Changing a nanobody against a Polaribacter plasmid stabilization protein

The target is a plasmid stabilization protein from Polaribacter. The site is a helical surface where acidic side chains lie beside hydrophobic ones, and the binder is a nanobody.

Target sequence: MRIVWNQNALDSLDKNINHLKKNWSTDVLVNFLDIVDEKVELLKTYPEMGIICEFKPIFRQLVITKHITLFYEVETDEIYLHLFWLNFSDSLELQMLLS

Starting nanobody: QVQLQESGGGLVQAGGSLRLSCAASGTLSHIRQMGWYRQAPGKEREFVATIGIAGLKEYADSVKGRFTISRDNAKNTVYLQMNSLKPEDTAVYYCAVRRRRGRGERYWGQGTQVTVSS

The predicted pose of the binder on its target:
Amino acid sequence: MRIVWNQNALDSLDKNINHLKKNWSTDVLVNFLDIVDEKVELLKTYPEMGIICEFKPIFRQLVITKHITLFYEVETDEIYLHLFWLNFSDSLELQMLLS
Amino acid sequence: QVQLQESGGGLVQAGGSLRLSCAASGTLSHIRQMGWYRQAPGKEREFVATIGIAGLKEYADSVKGRFTISRDNAKNTVYLQMNSLKPEDTAVYYCAVRRRRGRGERYWGQGTQVTVSS
């Protein structure tokens, strides 16, 4: 299956990367990128590995780290990455971004 | 267990380009992140770029848009295309690889000199 990065996914990943660059060591940044790289690659083989998002079941959610969850959608031949969300943030904003 | 050999450094005028290569040998199973760091005289080694096995890339802000990292997994080789070079890019460039997740087993090359004249 093919991975498609939506603009919100690119922007939200960039936001998390920039936070790590500013506030944490390079080793933390590189480890985060390794986890994202691995999890996104696994989605090609196991597209349903994330749990169904209850408030909008077209989406699945996959824990990337204890702080960050990936929201994504499975189509016939493609996996659409929608959002890298910072856990424990405003849930109303999350629902709006995924609407 | 992993040996790294950089090549492609040299002297270039500002605005010019160089392409660095780094070939890994030895115990090559589970190589995950490959990357580039640099160290100018009197300064600490700093991050330049990294690329994962699936191709996820990231750059230091100072080189973003000018440098491009790539890898050939079949050759266990990582490349750094450096365009629009500036005198402040002058440094020894080091290849680095990680075989395991986390801060564990990171391997370094011996470095290749890049000098950008004004």
């Amino acid at each position: 299956m093919r991975i498609v990065w939506n603009q919100n996914a690119l922007d939200s990943l960039d936001k998390n990367i920039n936070h790590l660059k500013k506030n944490w060591s390079t080793d933390v940044l590189v480890n985060f990128l390794d986890i994202v790289d691995e999890k996104v690659e696994l989605l090609k083989t196991y597209p349903e590995m994330g749990i169904i998002c209850e408030f909008k079941p077209i989406f699945r959610q996959l824990v990337i780290t204890k702080h960050i969850t990936l929201f994504y959608e499975v189509e016939t031949d493609e996996i659409y990455l929608h959002l890298f969300w910072l856990n424990f943030s405003d849930s109303l904003e999350l629902q709006m971004l995924l609407s | 267990q992993v040996q790294l050999q950089e090549s492609g450094g040299g002297l270039v005028q500002a605005g010019g380009s160089l392409r660095l290569s780094c070939a890994a040998s030895g115990t090559l199973s589970h190589i995950r992140q490959m990357g580039w760091y640099r160290q100018a005289p009197g300064k600490e080694r700093e991050f330049v770029a990294t690329i994962g096995i699936a191709g996820l890339k990231e750059y230091a802000d100072s080189v973003k848009g000018r440098f491009t990292i790539s890898r050939d997994n079949a050759k266990n080789t990582v490349y750094l295309q450096m365009n629009s070079l500036k005198p402040e890019d002058t440094a020894v460039y080091y290849c680095a690889v990680r075989r395991r997740r986390g801060r564990g087993e990171r391997y370094w090359g011996q470095g290749t000199q890049v000098t950008v004249s004004s």

All structures and binding effects here are predicted by computation, not measured in a laboratory. Residues are numbered sequentially along each chain, not by an antibody scheme. Each step makes one change to the reference, the best design so far.

1. Problem: Arg101, in the binder's CDR3 loop, forms salt bridges with target Asp34 and Glu38 and rests against Ile35. What does R101F do? Solution: Predicted affinity falls. Phe101 finds no lasting contact, and binder Tyr37 and Gly102 lose touch with target Thr26 and Asn31, respectively. A neutral ring probably cannot replace a positive charge beside these acids.

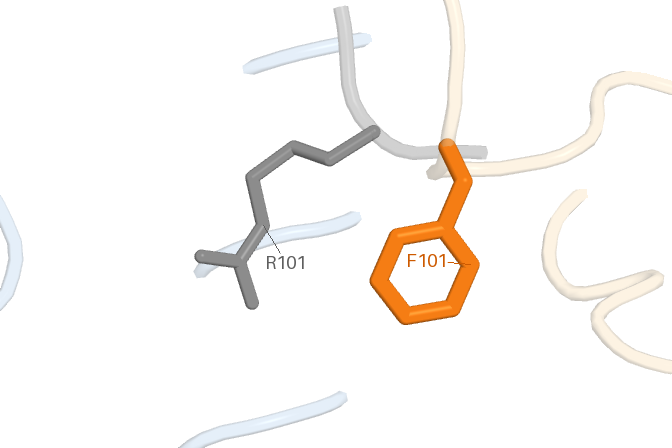
R101F, with the old binder laid onto the new pose, the old side chain gray and the new one orange; target residues, blue in close-ups, are too distant to appear. Only one of the repeated predictions is pictured each time, with dashes for its possible hydrogen bonds; only those that persist from model to model count as bonds in the text.

2. Problem: Gly52 in the binder's CDR2 only grazes target Asp37. How does G52P fare? Solution: It scores far below the reference, and the calculation finds no reliable binding pose. Proline adds bulk and restricts the backbone, either of which could disturb the neighboring residues that hydrogen-bond to Asp37.

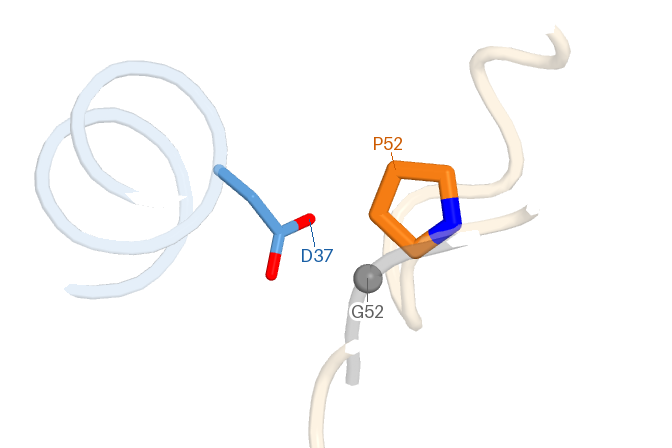
G52P beside target Asp37.

3. Problem: Binder Leu56 in CDR2 lies against target Leu33, Val36 and Asp37, and its backbone hydrogen-bonds to Asp37. What follows from L56F? Solution: The variant is a much poorer predicted binder, with no dependable placement on the target. Phenylalanine is also hydrophobic, so the likely difficulty is fitting its larger, rigid ring against the helix.

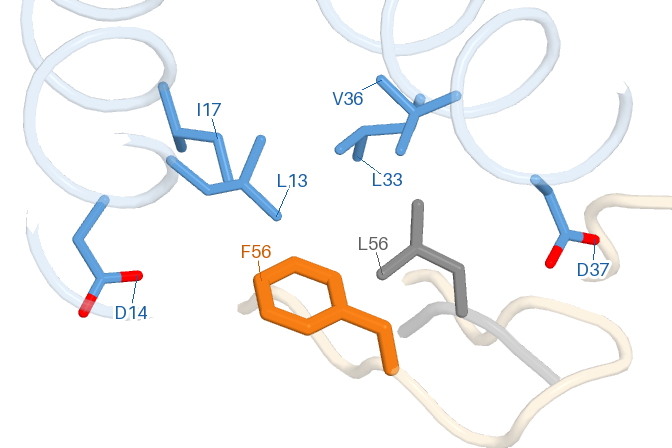
L56F among target Leu13, Asp14, Ile17, Leu33, Val36 and Asp37.

4. Problem: Ile53 in the binder's CDR2 hydrogen-bonds to target Asp37 through its backbone. Does I53L matter? Solution: Predicted affinity rises, and the change is carried forward. Leu53 keeps the backbone bond. Binder Arg32 gains packing, a salt bridge and a hydrogen bond with target Asp37, while binder Arg32 and Arg101 lose their bridges to Glu38 and binder Gly102 its bond to Asn31. Moving the side-chain branch outward may let the loops settle differently around Asp37.

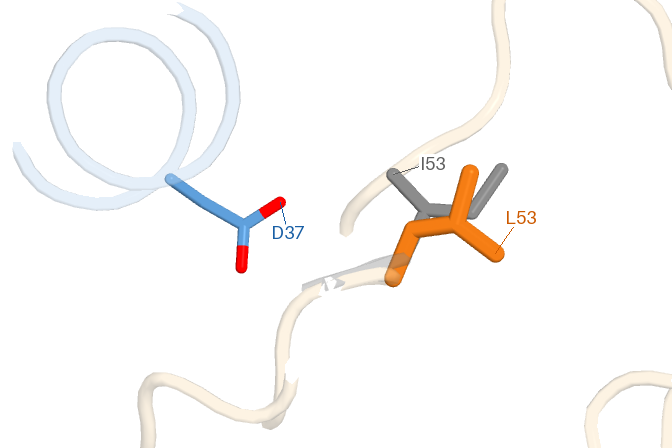
I53L next to target Asp37.

5. Problem: Binder Gln33 in CDR1 sits against target Val30, Leu33 and Asp34. What is the effect of Q33E? Solution: The calculation strongly disfavors it and yields no trustworthy pose. Glutamate has nearly the same shape as glutamine, which points to its negative charge, close to Asp34, as the probable cause.

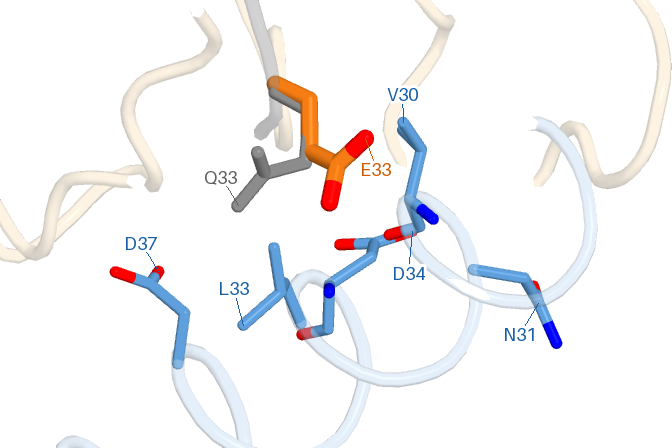
Q33E laid onto the earlier design's pose, with target Val30, Asn31, Leu33, Asp34 and Asp37.

6. Problem: The backbone of binder Tyr59, in CDR2, hydrogen-bonds to target Lys21. How does Y59I compare? Solution: It scores far below the reference. Ile59 hardly reaches Lys21, and binder Arg32 loses its contacts with target Asp37. Isoleucine branches right next to the backbone and may nudge this strand out of position.

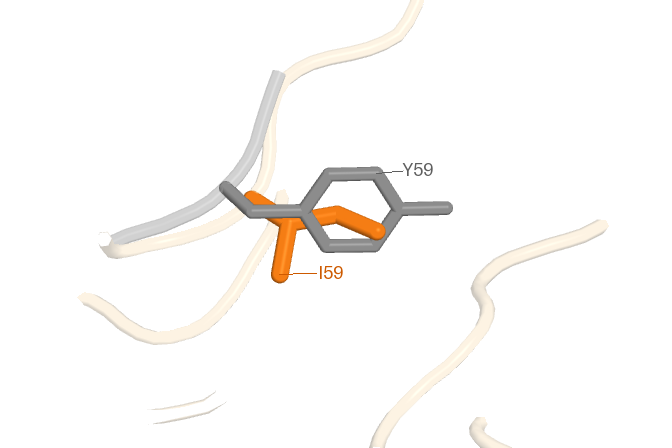
Y59I, with no target residue near enough to draw.

7. Problem: The reference still has Tyr59, with its backbone bond to target Lys21. What happens with Y59L? Solution: This is a better predicted binder and becomes the reference. Leu59 keeps the bond, binder Thr50 now meets target Val30, and binder Arg98 pairs with Asp27. Binder Arg32 moves its packing from Asp37 to Asp34 and loses its hydrogen bond to the Asp37 backbone, while binder Gln33 leaves target Leu33. Tyrosine and leucine both branch farther out than isoleucine, which may preserve the backbone geometry.

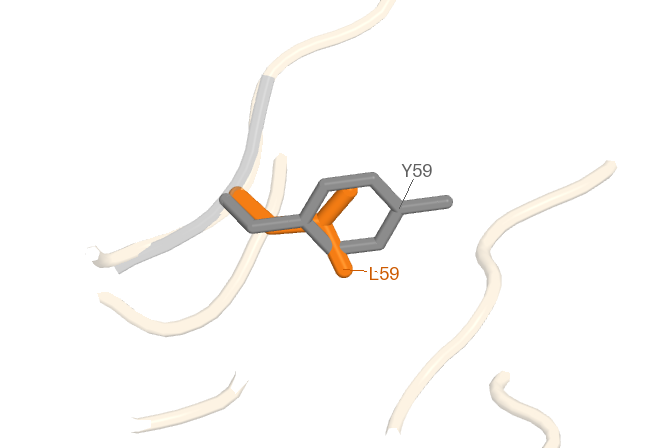
Y59L, with no target residue within drawing distance.

8. Problem: Binder Gln33 now contacts target Val30 and Asp34. What does Q33K bring? Solution: Predicted affinity falls steeply, and the binder cannot be placed with confidence. A positive charge might seem suited to Asp34, but this position also lies against hydrophobic Val30, where a long, charged side chain may be costly to bury.

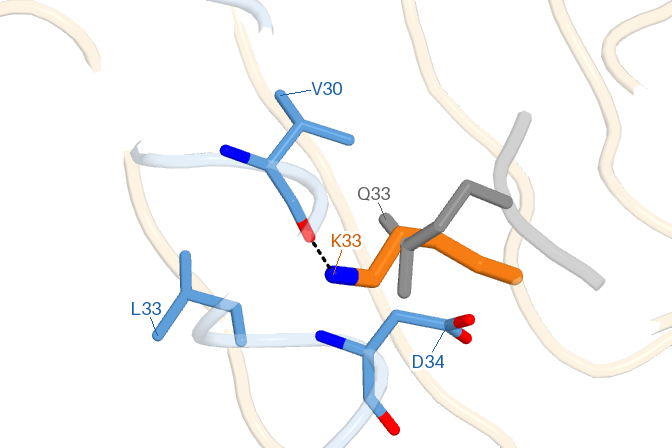
Q33K with target Val30, Leu33 and Asp34.

9. Problem: Binder Leu56 still covers target Leu33, Val36 and Asp37. How is L56R judged? Solution: It is heavily disfavored by the calculation, and no clear pose emerges. Although Asp37 offers an opposite charge, arginine would probably put its own charge into the hydrophobic patch that leucine fits.

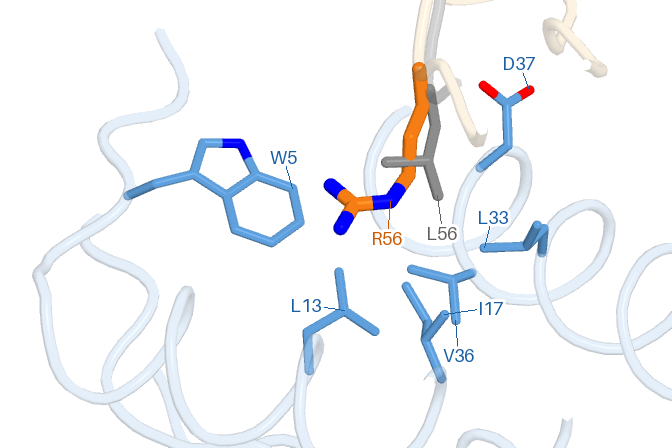
L56R laid onto the earlier design's pose, with target Trp5, Leu13, Ile17, Leu33, Val36 and Asp37.

10. Problem: Binder Arg98 in CDR3 forms a salt bridge with target Asp27 and hydrogen-bonds to its backbone. What comes of reversing the charge with R98D? Solution: The variant scores above the reference and replaces it. Asp98 only brushes target Val30, but binder Gln33 gains a hydrogen bond to target Asp34. The benefit may be indirect, and the old bridge may be dispensable because binder Arg106 also pairs with Asp27. The contacts explain this result only in part.

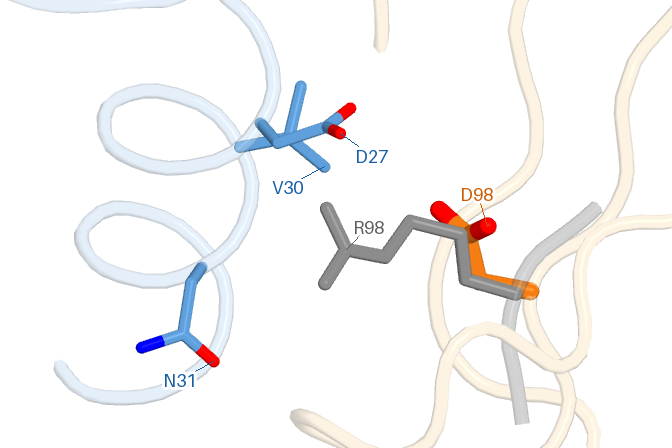
R98D near target Asp27, Val30 and Asn31.

11. Problem: Binder Arg32 in CDR1 lies along target Asp34 and Glu38, forming a salt bridge with Asp34. What does R32S do? Solution: It makes a much poorer predicted binder. Ser32 holds no steady contact, the binder shifts, and its Gln33 loses the hydrogen bond to Asp34. Serine presumably lacks both the reach and the charge to anchor the loop.

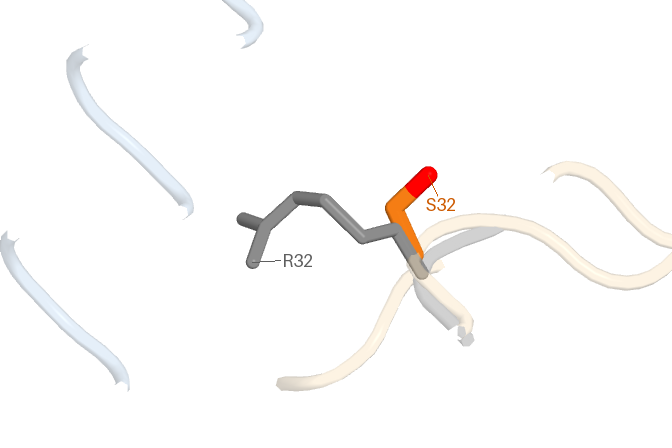
R32S, with the old binder laid onto the new pose and no target residue close enough to show.

12. Problem: Binder Arg32 remains against target Asp34 and Glu38. How does an aromatic side chain, R32Y, perform? Solution: Predicted affinity falls sharply, leaving no reliable pose. Tyrosine is large and can donate a hydrogen bond, so those properties alone seem insufficient beside these carboxylates.

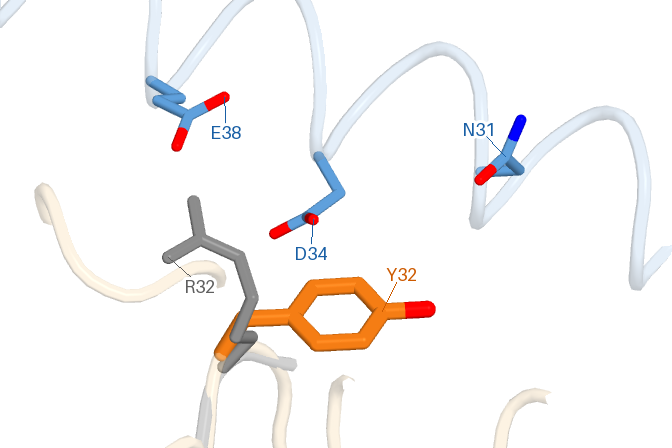
R32Y laid onto the earlier design's pose, with target Asn31, Asp34 and Glu38.

13. Problem: Binder Leu53 bonds to target Asp37 through its backbone. What is the result of L53V? Solution: It scores far below the reference, and its placement is uncertain. Valine branches near the backbone like the original isoleucine but is smaller, and that combination may support the loop poorly. The backbone contact alone does not explain so large a drop.

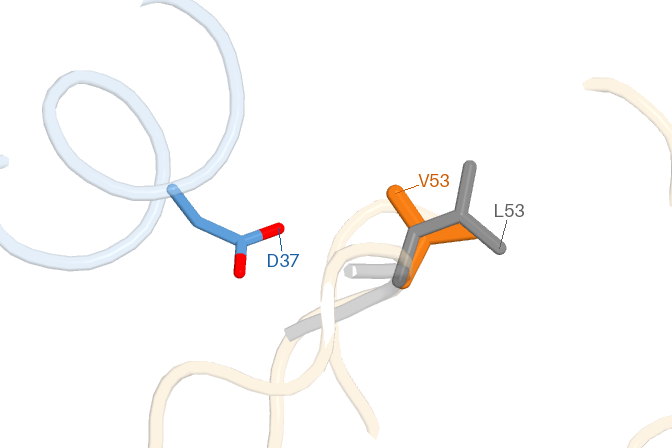
L53V laid onto the earlier design's pose, beside target Asp37.

14. Problem: Binder Arg32 meets target Asp34 and Glu38 with a positive charge. What happens with R32K, which keeps that charge? Solution: The calculation strongly disfavors it. Lys32 makes only glancing contact with the two acids. Arginine's longer reach and flat guanidinium group, which can hydrogen-bond in several directions, appear to matter beyond charge.

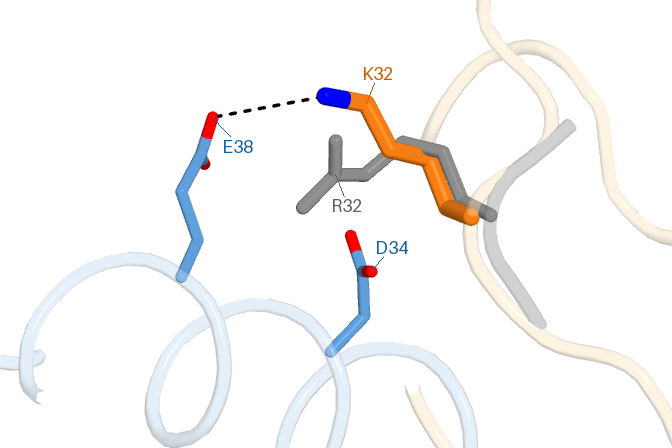
R32K with target Asp34 and Glu38.

15. Problem: Binder Gln33 rests on target Val30 and Asp34 and hydrogen-bonds to the latter. Where does Q33G leave the design? Solution: It is a far poorer predicted binder, without a well-defined pose. Removing the side chain likely sacrifices both packing and the hydrogen bond, and may also loosen CDR1.

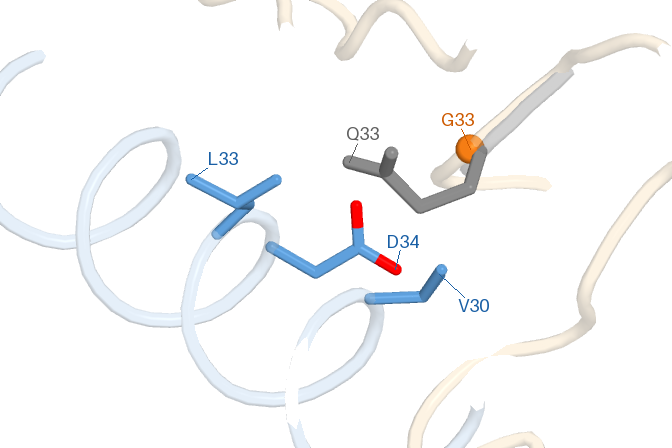
Q33G beside target Val30, Leu33 and Asp34.

16. Problem: Binder Arg101 now lies against target Asp34 and Ile35 and forms a salt bridge with Glu38. How does R101M fare? Solution: Predicted affinity falls a long way. Met101 keeps no stable contact, and the hydrogen bond from binder Gln33 to Asp34 disappears. As with phenylalanine, a hydrophobic side chain seems unable to hold this spot without a charge to attract the acids.

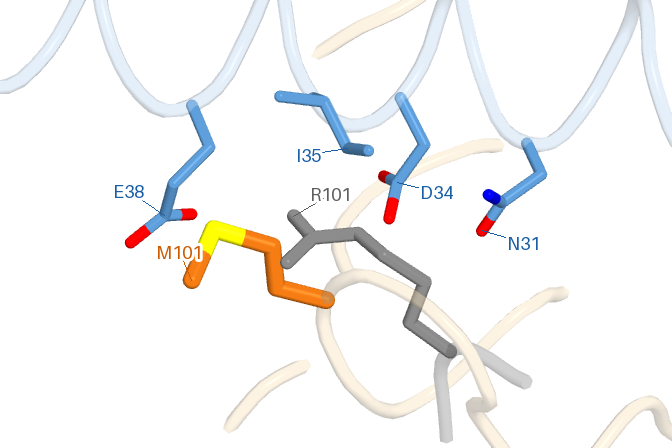
R101M with target Asn31, Asp34, Ile35 and Glu38.

17. Problem: Binder Gly52 makes only faint contact with target Asp37. What follows from G52H? Solution: The variant scores far below the reference, with no convincing pose. The histidine ring probably needs room that is unavailable when CDR2 sits close against the helix.

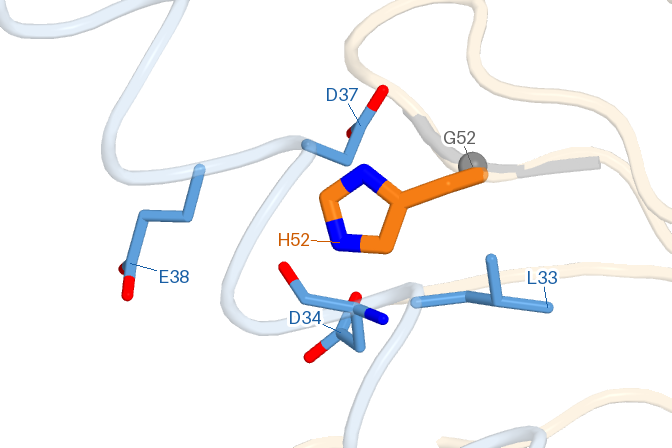
G52H laid onto the earlier design's pose, with target Leu33, Asp34, Asp37 and Glu38.

18. Problem: Binder Arg32 pairs with target Asp34 and touches Glu38. What does the charge reversal R32D do? Solution: It is strongly disfavored by the calculation, which cannot settle on a pose. Aspartate gives up arginine's reach and salt bridge, and is probably repelled by both target acids.

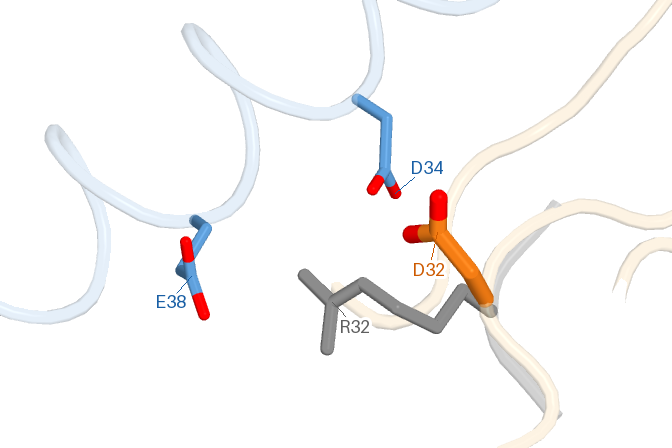
R32D laid onto the earlier design's pose, with target Asp34 and Glu38.

19. Problem: Binder Gly52 still just skims target Asp37. How does a flexible side chain, G52M, compare? Solution: The result is a much poorer predicted binder. Met52 does press against target Leu33, Asp34 and Asp37, but the pose moves and binder Gln33 loses its packing and hydrogen bond with Asp34. The new contacts seem to come at the cost of displacing the binder, consistent with little room at this position.

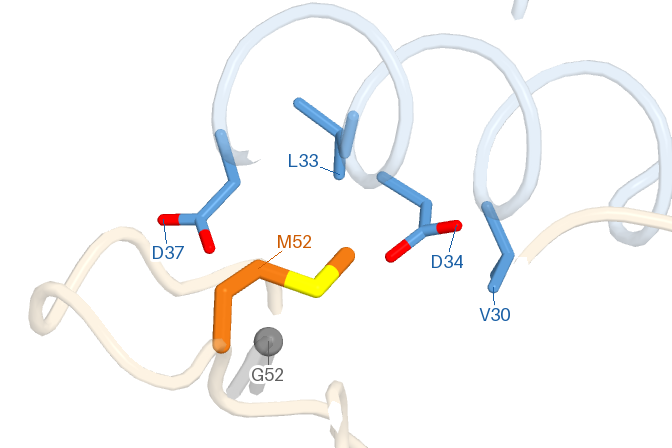
G52M among target Val30, Leu33, Asp34 and Asp37.

The best design overall is I53L+Y59L+R98D. It is a far better predicted binder than the starting nanobody, and its interface is modelled with confidence.

Final sequence: QVQLQESGGGLVQAGGSLRLSCAASGTLSHIRQMGWYRQAPGKEREFVATIGLAGLKELADSVKGRFTISRDNAKNTVYLQMNSLKPEDTAVYYCAVDRRRGRGERYWGQGTQVTVSS

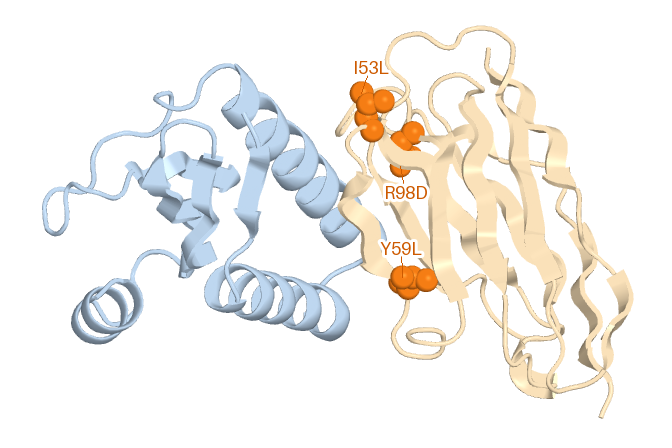
The whole final complex, with the target pale blue, the binder pale orange and the side chains of I53L+Y59L+R98D as orange spheres.

Against this target, the predictions favor arginine at binder positions 32 and 101, facing target Asp34 and Glu38, and neutral glutamine at 33, against target Val30 and Asp34. In CDR2 they favor glycine at 52 and leucine at 53, with the backbone of residues 53 to 56 bonding to target Asp37. Binder Leu56 covers target Leu33 and Val36. Leucine at 59 keeps a backbone bond to target Lys21, which also pairs with binder Glu58 and Asp61. Aspartate is preferred to arginine at 98 despite making little contact. In the model, binder Tyr37 and Phe47 rest on target Thr26 and binder Arg106 pairs with Asp27, though no step tests them.

The predictions argue against adding bulk at 52, placing a ring or a positive charge at 56, and charging or removing the side chain at 33. They also disfavor valine at 53, isoleucine at 59, hydrophobic replacements for Arg101, and every replacement tried for Arg32, even lysine.